Biochemist: The target is bacterial holo-[acyl-carrier-protein] synthase.

Target sequence: MIYGIGTDLVEVERIKKELASYGEKFMNMLFTESEKTYCTRAENLAIQAQCFAARFAAKEAFLKALGSGLRGGLKWKDVEVVNNGLGKPELHMQNTAKQICDDAGINKIHVSLSHTKESAIAVVILEKLEIEIGG

Starting minibinder sequence: ETPVQRFKRIVEEFLDKAQFVETEEEARELIREAKRRLRKLKRENPDDDELKEDIDRAINFLALYIRYELSENLAAAASGVPRPKKKRRQ

Backbone model:
């Protein structure tokens, strides 16, 4: 059963402006150390900005799919984008985000990311486990 | 002082103050004051579209950042491990 669907479109230039304006304060509020390490592995700053834009879009898409926003102590860093061994992005929930998903019965989270030089988009689908009730 | 210089000074002031919020009430009051001062600057500069856009972005960022700093300070207090902070200037 689909619990929720969210999408978000982020302009890469907006991410560049936030980084220029707020630097590490912006970075530390939104991104885990793992995400920062991943996005900064490339020397090209434009590629870095695209990477951060995609992760921000993923976090926003998750919040839209959930429907509650940043309420109840939910933090941006509780939603982490992790690339698997094949480079495929996945969402890992931590802390309050994990609790919210567990309480709602959300047990499968799908994410798809795409970007151009100018924009990043994320789609997030939250699935609720259908448990066969014996009877 | 130009309007842009004043904008940057106001934002820096609230970024510095955010480090020291310790309660929900303090965060709400700081956010309210930041919005009040930035909205006043926006009204004083009706013909500067770029500044007005920067002000709107800053209001949104400061509200999130102040709550982020509160959350970090509460977590640090609960664990007994102090956070490094900039010294408050007198």
């Amino acid at each position: 059963m689909i619990y929720g669907i969210g999408t978000d479109l982020v302009e890469v230039e907006r991410i560049k402006k936030e980084l220029a304006s707020y630097g590490e304060k912006f970075m530390n509020m939104l991104f885990t150390e793992s995400e920062k390490t991943y996005c900064t592995r490339a020397e090209n700053l434009a590629i870095q900005a695209q990477c951060f834009a995609a992760r921000f879009a993923a976090k926003e898409a998750f919040l839209k799919a959930l429907g509650s926003g940043l309420r109840g102590g939910l933090k941006w860093k509780d939603v982490e984008v992790v690339n698997n061994g094949l480079g495929k992005p996945e969402l890992h929930m931590q802390n309050t985000a994990k609790q919210i998903c567990d309480d709602a019965g959300i047990n499968k989270i799908h994410v798809s990311l795409s970007h151009t030089k100018e924009s990043a988009i994320a789609v997030v689908i939250l699935e609720k486990l259908e448990i066969e009730i014996g009877g | 002082e130009t309007p842009v210089q004043r904008f940057k000074r106001i934002v820096e002031e609230f970024l510095d103050k955010a480090q020291f919020v310790e309660t929900e009430e303090e965060a709400r009051e700081l956010i309210r004051e930041a919005k009040r001062r930035l909205r006043k600057l926006k009204r004083e500069n009706p013909d500067d579209d770029e500044l007005k856009e920067d002000i709107d972005r800053a209001i949104n960022f400061l509200a999130l950042y102040i709550r982020y700093e509160l959350s970090e300070n509460l977590a640090a207090a609960a664990s007994g491990v102090p956070r490094p902070k900039k010294k408050r200037r007198q």

Structural biologist: Every structure and outcome here is a model's prediction, not an experimental finding.

Biochemist: Does the binder substitution R6K damage binding to the target?

Structural biologist: It doesn't; predicted binding is stable. Position 6 is in the binder's first helix, where neither arginine nor lysine keeps a steady contact with the target. The starting design remains our reference, the best design so far, on which each mutant is built.

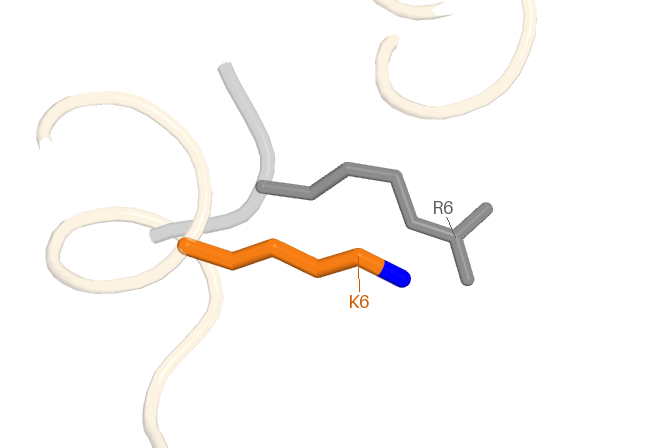
R6K, with no target residue near enough to draw; close-ups show the old side chain in gray, the new one in orange and target residues in blue. In every panel, a dashed line is a polar contact in that particular model; the text follows the consensus of the predictions, so the two can differ.

Biochemist: Is A58G an upgrade?

Structural biologist: No, a predicted downgrade, so it is dropped. A58, in the binder's third helix, only grazes the target's Y22, and the mutant cannot be placed reliably on the target. Glycine can loosen a helix, but that faint contact alone doesn't explain the loss.

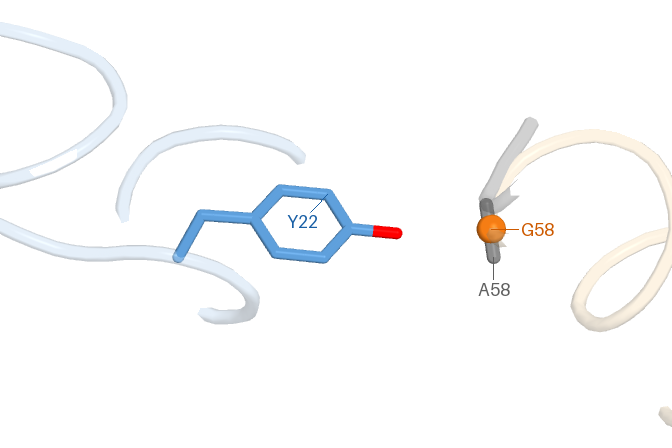
A58G beside the target's Y22.

Biochemist: Is the L15I mutant a poorer binder than the reference?

Structural biologist: Yes, it is predicted to be poorer. L15, in the binder's first helix, rests against the target's K25, whereas the mutant has no convincing bound position. Isoleucine branches closer to the backbone, so shape may matter here as well as hydrophobicity. Leucine stays.

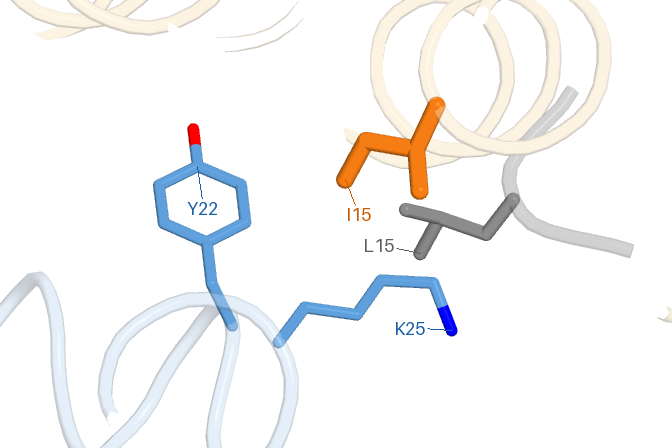
L15I with the target's Y22 and K25.

Biochemist: Does L64F damage binding?

Structural biologist: It does; predicted binding suffers badly, and the reference stands. L64, in the binder's third helix, lies against the target's M29. With phenylalanine the binding arrangement becomes uncertain, perhaps because the rigid ring needs more room than this spot offers.

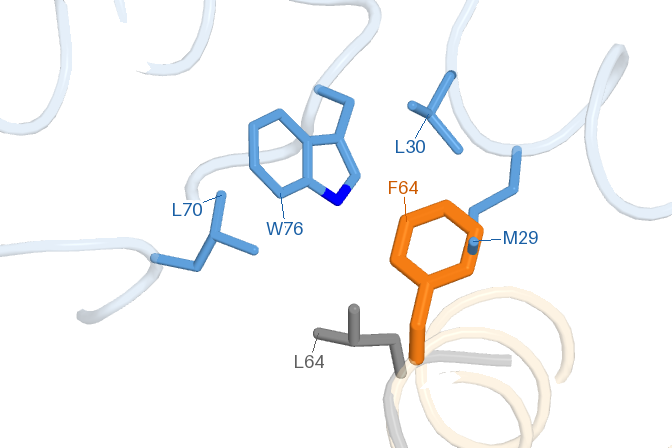
L64F laid onto the reference pose, with the target's M29, L30, L70 and W76.

Biochemist: Is the combination of V11E, L15F and P84E an upgrade?

Structural biologist: Yes, a predicted upgrade, and it becomes the reference. In the binder's first helix, V11 only brushes the target's Y22, but E11 hydrogen-bonds to it. F15 keeps leucine's contact with the target's K25 and also reaches Y22. Binder loop position 84 has no lasting contact either way. Meanwhile, the binder's R57 trades its salt bridge to the target's E18 for simple packing and sits near the target's like-charged K17. Fuller engagement of Y22 plausibly drives the gain, though no single substitution can take the credit.

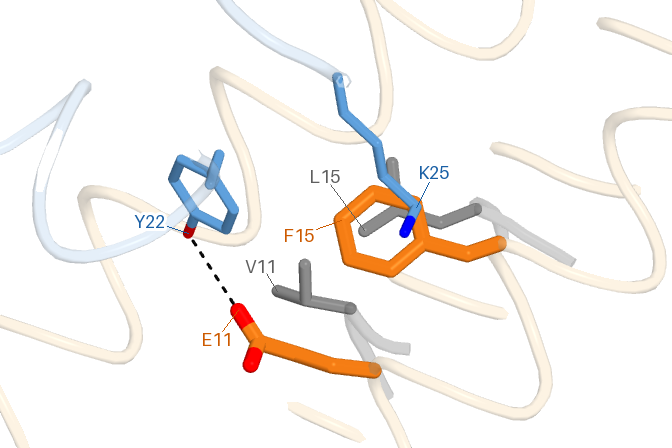
L15F and V11E with the target's Y22 and K25.

Biochemist: On this background, is the A58G mutant a poorer binder than the reference?

Structural biologist: No, it is a better binder in the prediction, and we carry it forward. Glycine, like alanine, just grazes the target's Y22. The neighboring binder residue R57, however, regains its salt bridge to the target's E18, hydrogen-bonds to S21 and no longer has K17's charge close by. Removing the methyl group may allow an adjustment that pays off only alongside the earlier substitutions. The same change can have opposite effects on different backgrounds.

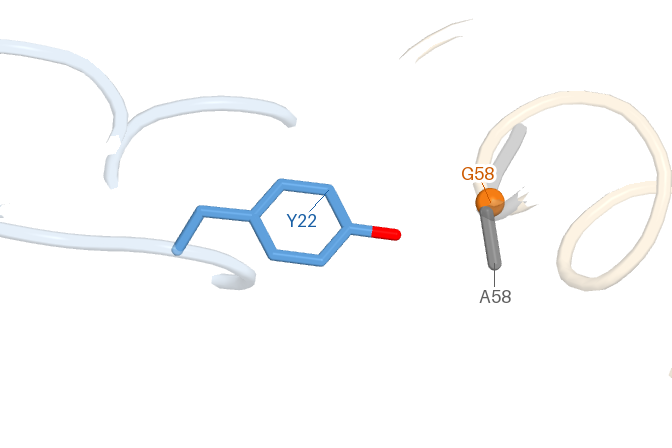
A58G next to the target's Y22.

Biochemist: Do E12Q, G58M and F61V together damage binding?

Structural biologist: They do; modelled binding suffers severely, so none is kept. In the reference, the binder's E12 skims the target's K25 from the first helix, and G58 skims Y22. The binder's F61, in the third helix, nestles among the target's Y22, K25, F26 and M29. The mutant has no dependable placement. Valine may underfill that patch and methionine may crowd its edge, but the effects can't be separated.

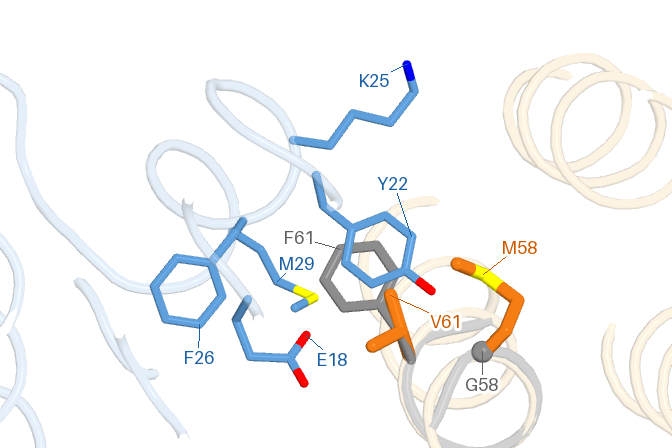
F61V and G58M laid onto the reference pose, with the target's E18, Y22, K25, F26 and M29.

Biochemist: Is G58R with F61I and L64R an upgrade?

Structural biologist: No, a large predicted downgrade, and the reference is unchanged. The binder loses its ring at 61 and gains long, charged side chains at positions that face the target's Y22 and M29. These probably suit a largely nonpolar patch poorly, though the mutant has no trustworthy bound structure and any of the three could be responsible.

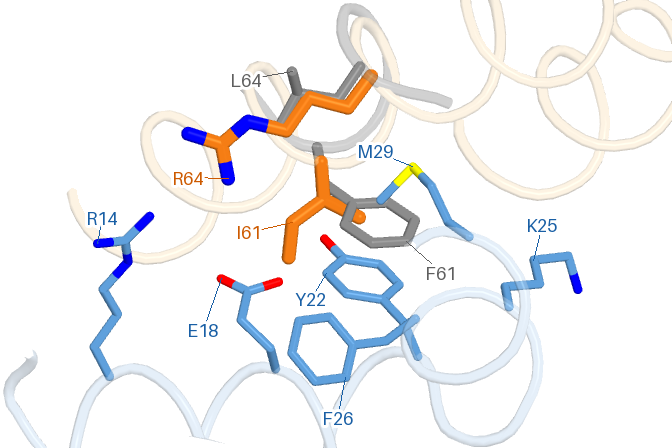
F61I and L64R laid onto the reference pose, with the target's R14, E18, Y22, K25, F26 and M29.

Biochemist: Is the mutant carrying F15R, R57K and A75T a poorer binder than the reference?

Structural biologist: Yes, far poorer by prediction, so it is set aside. In the reference, the binder's F15 covers the target's Y22 and K25, while its R57 bonds to the target's E18, S21 and K17 backbone. The binder's A75, in the third helix, lightly touches the target's K75. The mutant's position is too uncertain to assign contacts. Losing the ring or arginine's hydrogen-bonding reach could hurt, but neither effect is isolated.

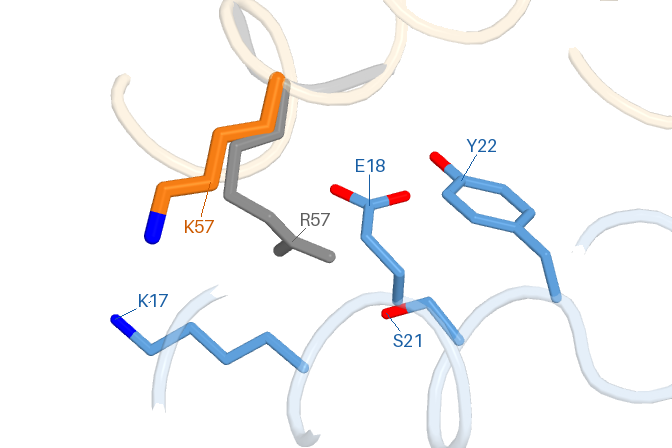
R57K laid onto the reference pose, with the target's K17, E18, S21 and Y22.

Biochemist: Does V81I damage binding?

Structural biologist: It doesn't; computed binding is about the same. Neither side chain at this binder loop position engages the target consistently, and the reference keeps valine.

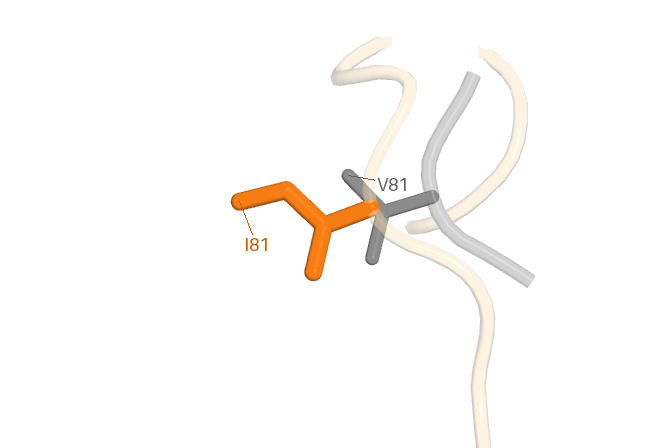
V81I, with no target residue near enough to draw.

Biochemist: Is L64N an upgrade?

Structural biologist: Yes, a predicted upgrade, and N64 joins the reference. Asparagine sits against the target's M29 just as leucine does, so the contacts don't explain the gain. Together with L64F, it suggests that a compact, polar side chain suits this position better than a bulky one.

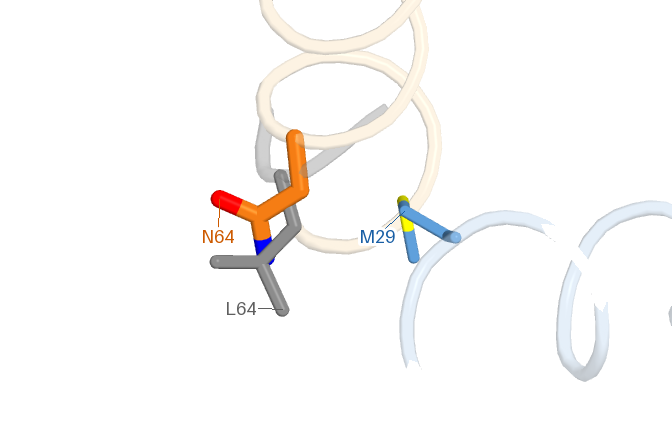
L64N beside the target's M29.

Biochemist: Is the F15I mutant a poorer binder than the reference?

Structural biologist: Yes, it is expected to bind more weakly, so F15 stays. Isoleucine still meets the target's K25 but loses the packing against Y22. The ring appears to span both residues in a way the shorter, branched side chain cannot.

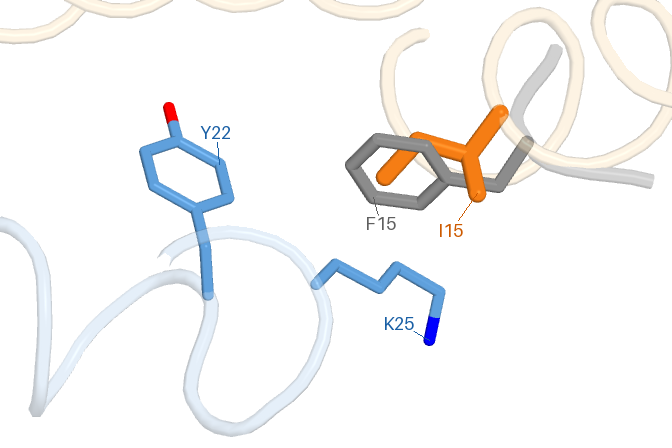
F15I with the target's Y22 and K25.

Biochemist: Does F61M damage binding?

Structural biologist: It does; predicted binding falls sharply. Methionine retains contact with the target's Y22, F26 and M29 but gives up K25. A flexible chain probably fills this patch less well than a broad, flat ring, which can also lie along the lysine's hydrocarbon stem. We keep F61.

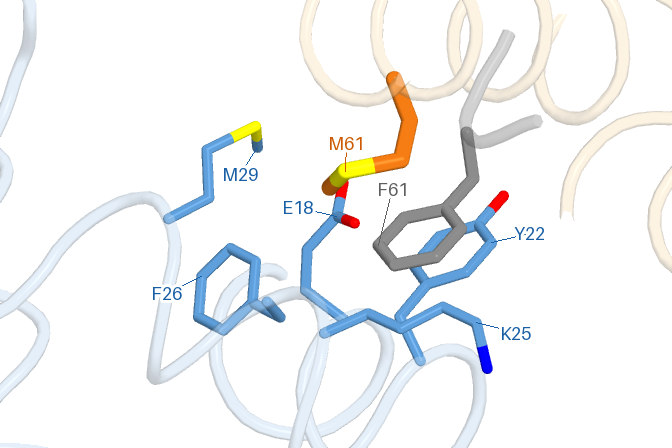
F61M with the target's E18, Y22, K25, F26 and M29.

Biochemist: Is R57W an upgrade?

Structural biologist: No, a steep downgrade in the prediction, so arginine stays. In the current reference, the binder's R57 only brushes the target's K17, E18 and Y22. Tryptophan presses against the target's R14, K17 and E18, and the binder's D54 gains a salt bridge to K17. Those added contacts don't account for the loss, though a bulky aromatic group may be a poor match for this charged stretch.

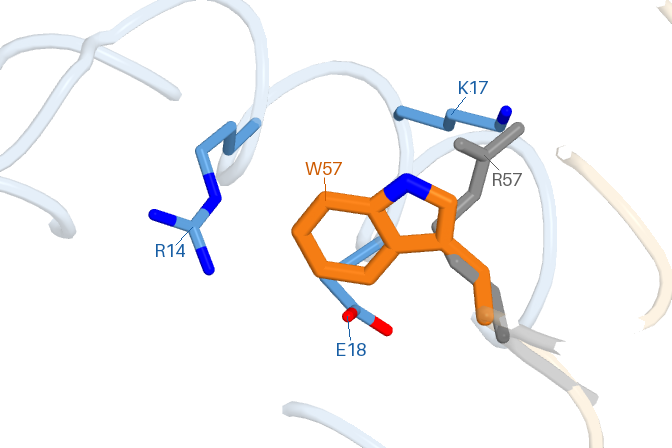
R57W with the target's R14, K17 and E18.

Biochemist: Is the Y68L mutant a poorer binder than the reference?

Structural biologist: Yes, its modelled binding is much poorer, and it is dropped. Y68, in the binder's third helix, lies against the target's N28 and M29 and hydrogen-bonds to the N28 backbone. Leucine keeps only the M29 contact, presumably because it lacks tyrosine's reach and hydroxyl group.

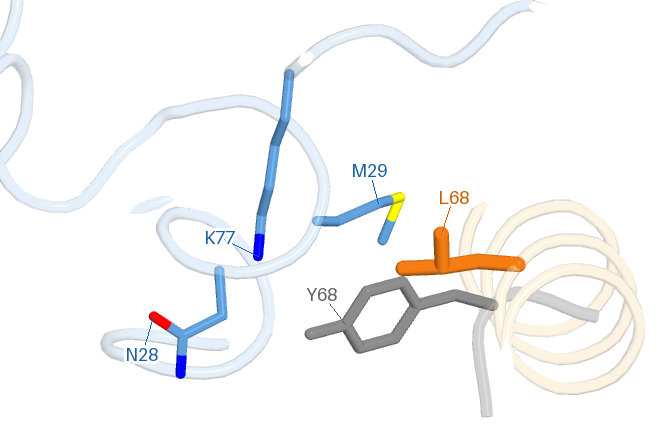
Y68L with the target's N28, M29 and K77.

Biochemist: Does Y68Q damage binding?

Structural biologist: It does; predicted binding suffers heavily. Glutamine meets the target's M29 and K75 but loses both the packing and the hydrogen bond at N28. A polar group seems to be of little use unless it is held in the proper place. Tyrosine stays.

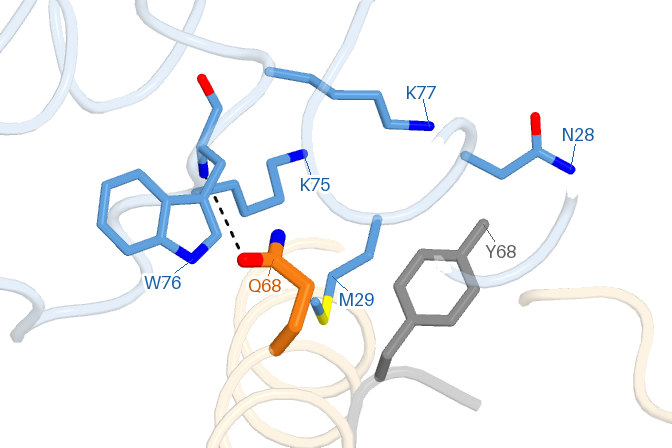
Y68Q with the target's N28, M29, K75, W76 and K77.

Biochemist: Is E11N an upgrade?

Structural biologist: No, a major predicted downgrade, so glutamate is retained. The binder's E11 both leans on the target's Y22 and hydrogen-bonds to it, whereas asparagine hardly reaches it. Glutamate's extra length and charged carboxylate probably make it the better partner for the tyrosine hydroxyl.

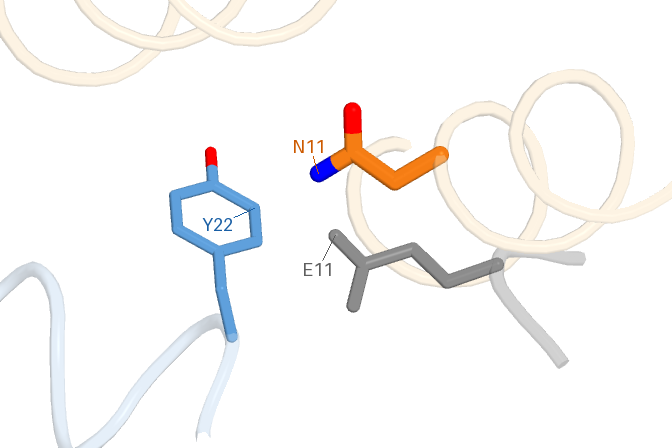
E11N beside the target's Y22.

Biochemist: Is the Y68M mutant a poorer binder than the reference?

Structural biologist: Yes, it is predicted to be far poorer, and the reference holds. Methionine preserves packing with the target's M29 but loses the N28 contact and backbone hydrogen bond. Every replacement tried for the binder's Y68 shares that loss, which suggests N28 is an important anchor.

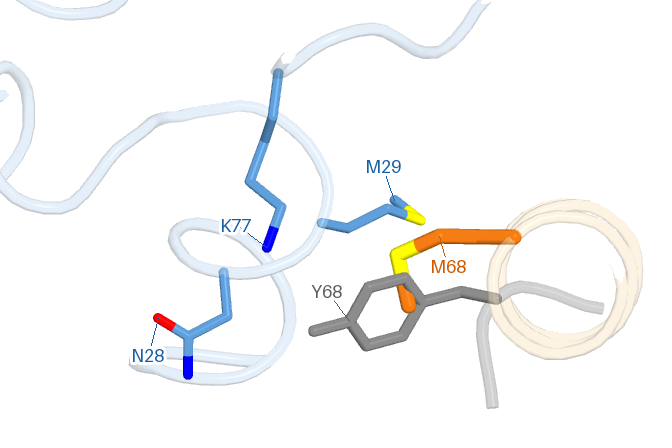
Y68M with the target's N28, M29 and K77.

Biochemist: Which design is best overall?

Structural biologist: The one carrying V11E, L15F, A58G, L64N and P84E. It is predicted to bind far better than the starting design, and its interface is modelled with confidence.

Final sequence: ETPVQRFKRIEEEFFDKAQFVETEEEARELIREAKRRLRKLKRENPDDDELKEDIDRGINFLANYIRYELSENLAAAASGVPREKKKRRQ

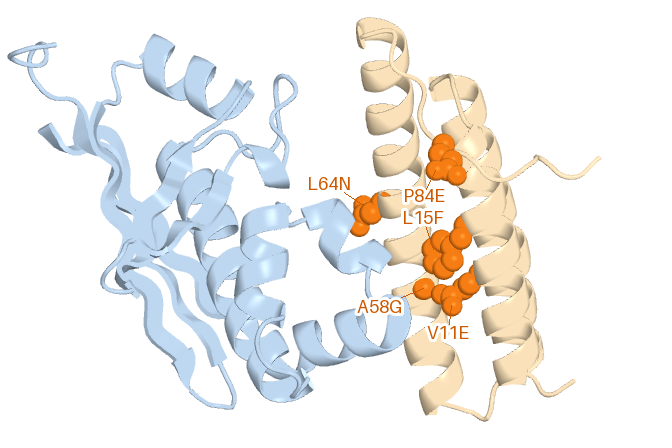
The whole final complex, with the target in pale blue, the binder in pale orange and side chains that differ from the start as orange spheres.

Biochemist: What does this target want from a binder?

Structural biologist: The predictions favor aromatic side chains across the target's helical patch of Y22, K25, F26, N28 and M29. On the binder, that means phenylalanine at 61 in the center, phenylalanine at 15 spanning the target's Y22 and K25, and tyrosine at 68 reaching the N28 backbone. They also favor glutamate at 11 to hydrogen-bond with Y22. The binder's Y65 rests on the target's K25 and M29, and its S71 hydrogen-bonds to the target's K75, though neither is varied here.

Around that core, the predictions prefer compact asparagine at binder position 64, arginine over tryptophan at 57, and glycine at 58, the last only once V11E, L15F and P84E are present. They argue against removing the rings at 15, 61 or 68, shortening E11 to asparagine, or adding bulk at 64. Conservative changes at binder positions 6 and 81, which lack steady target contacts, make little predicted difference.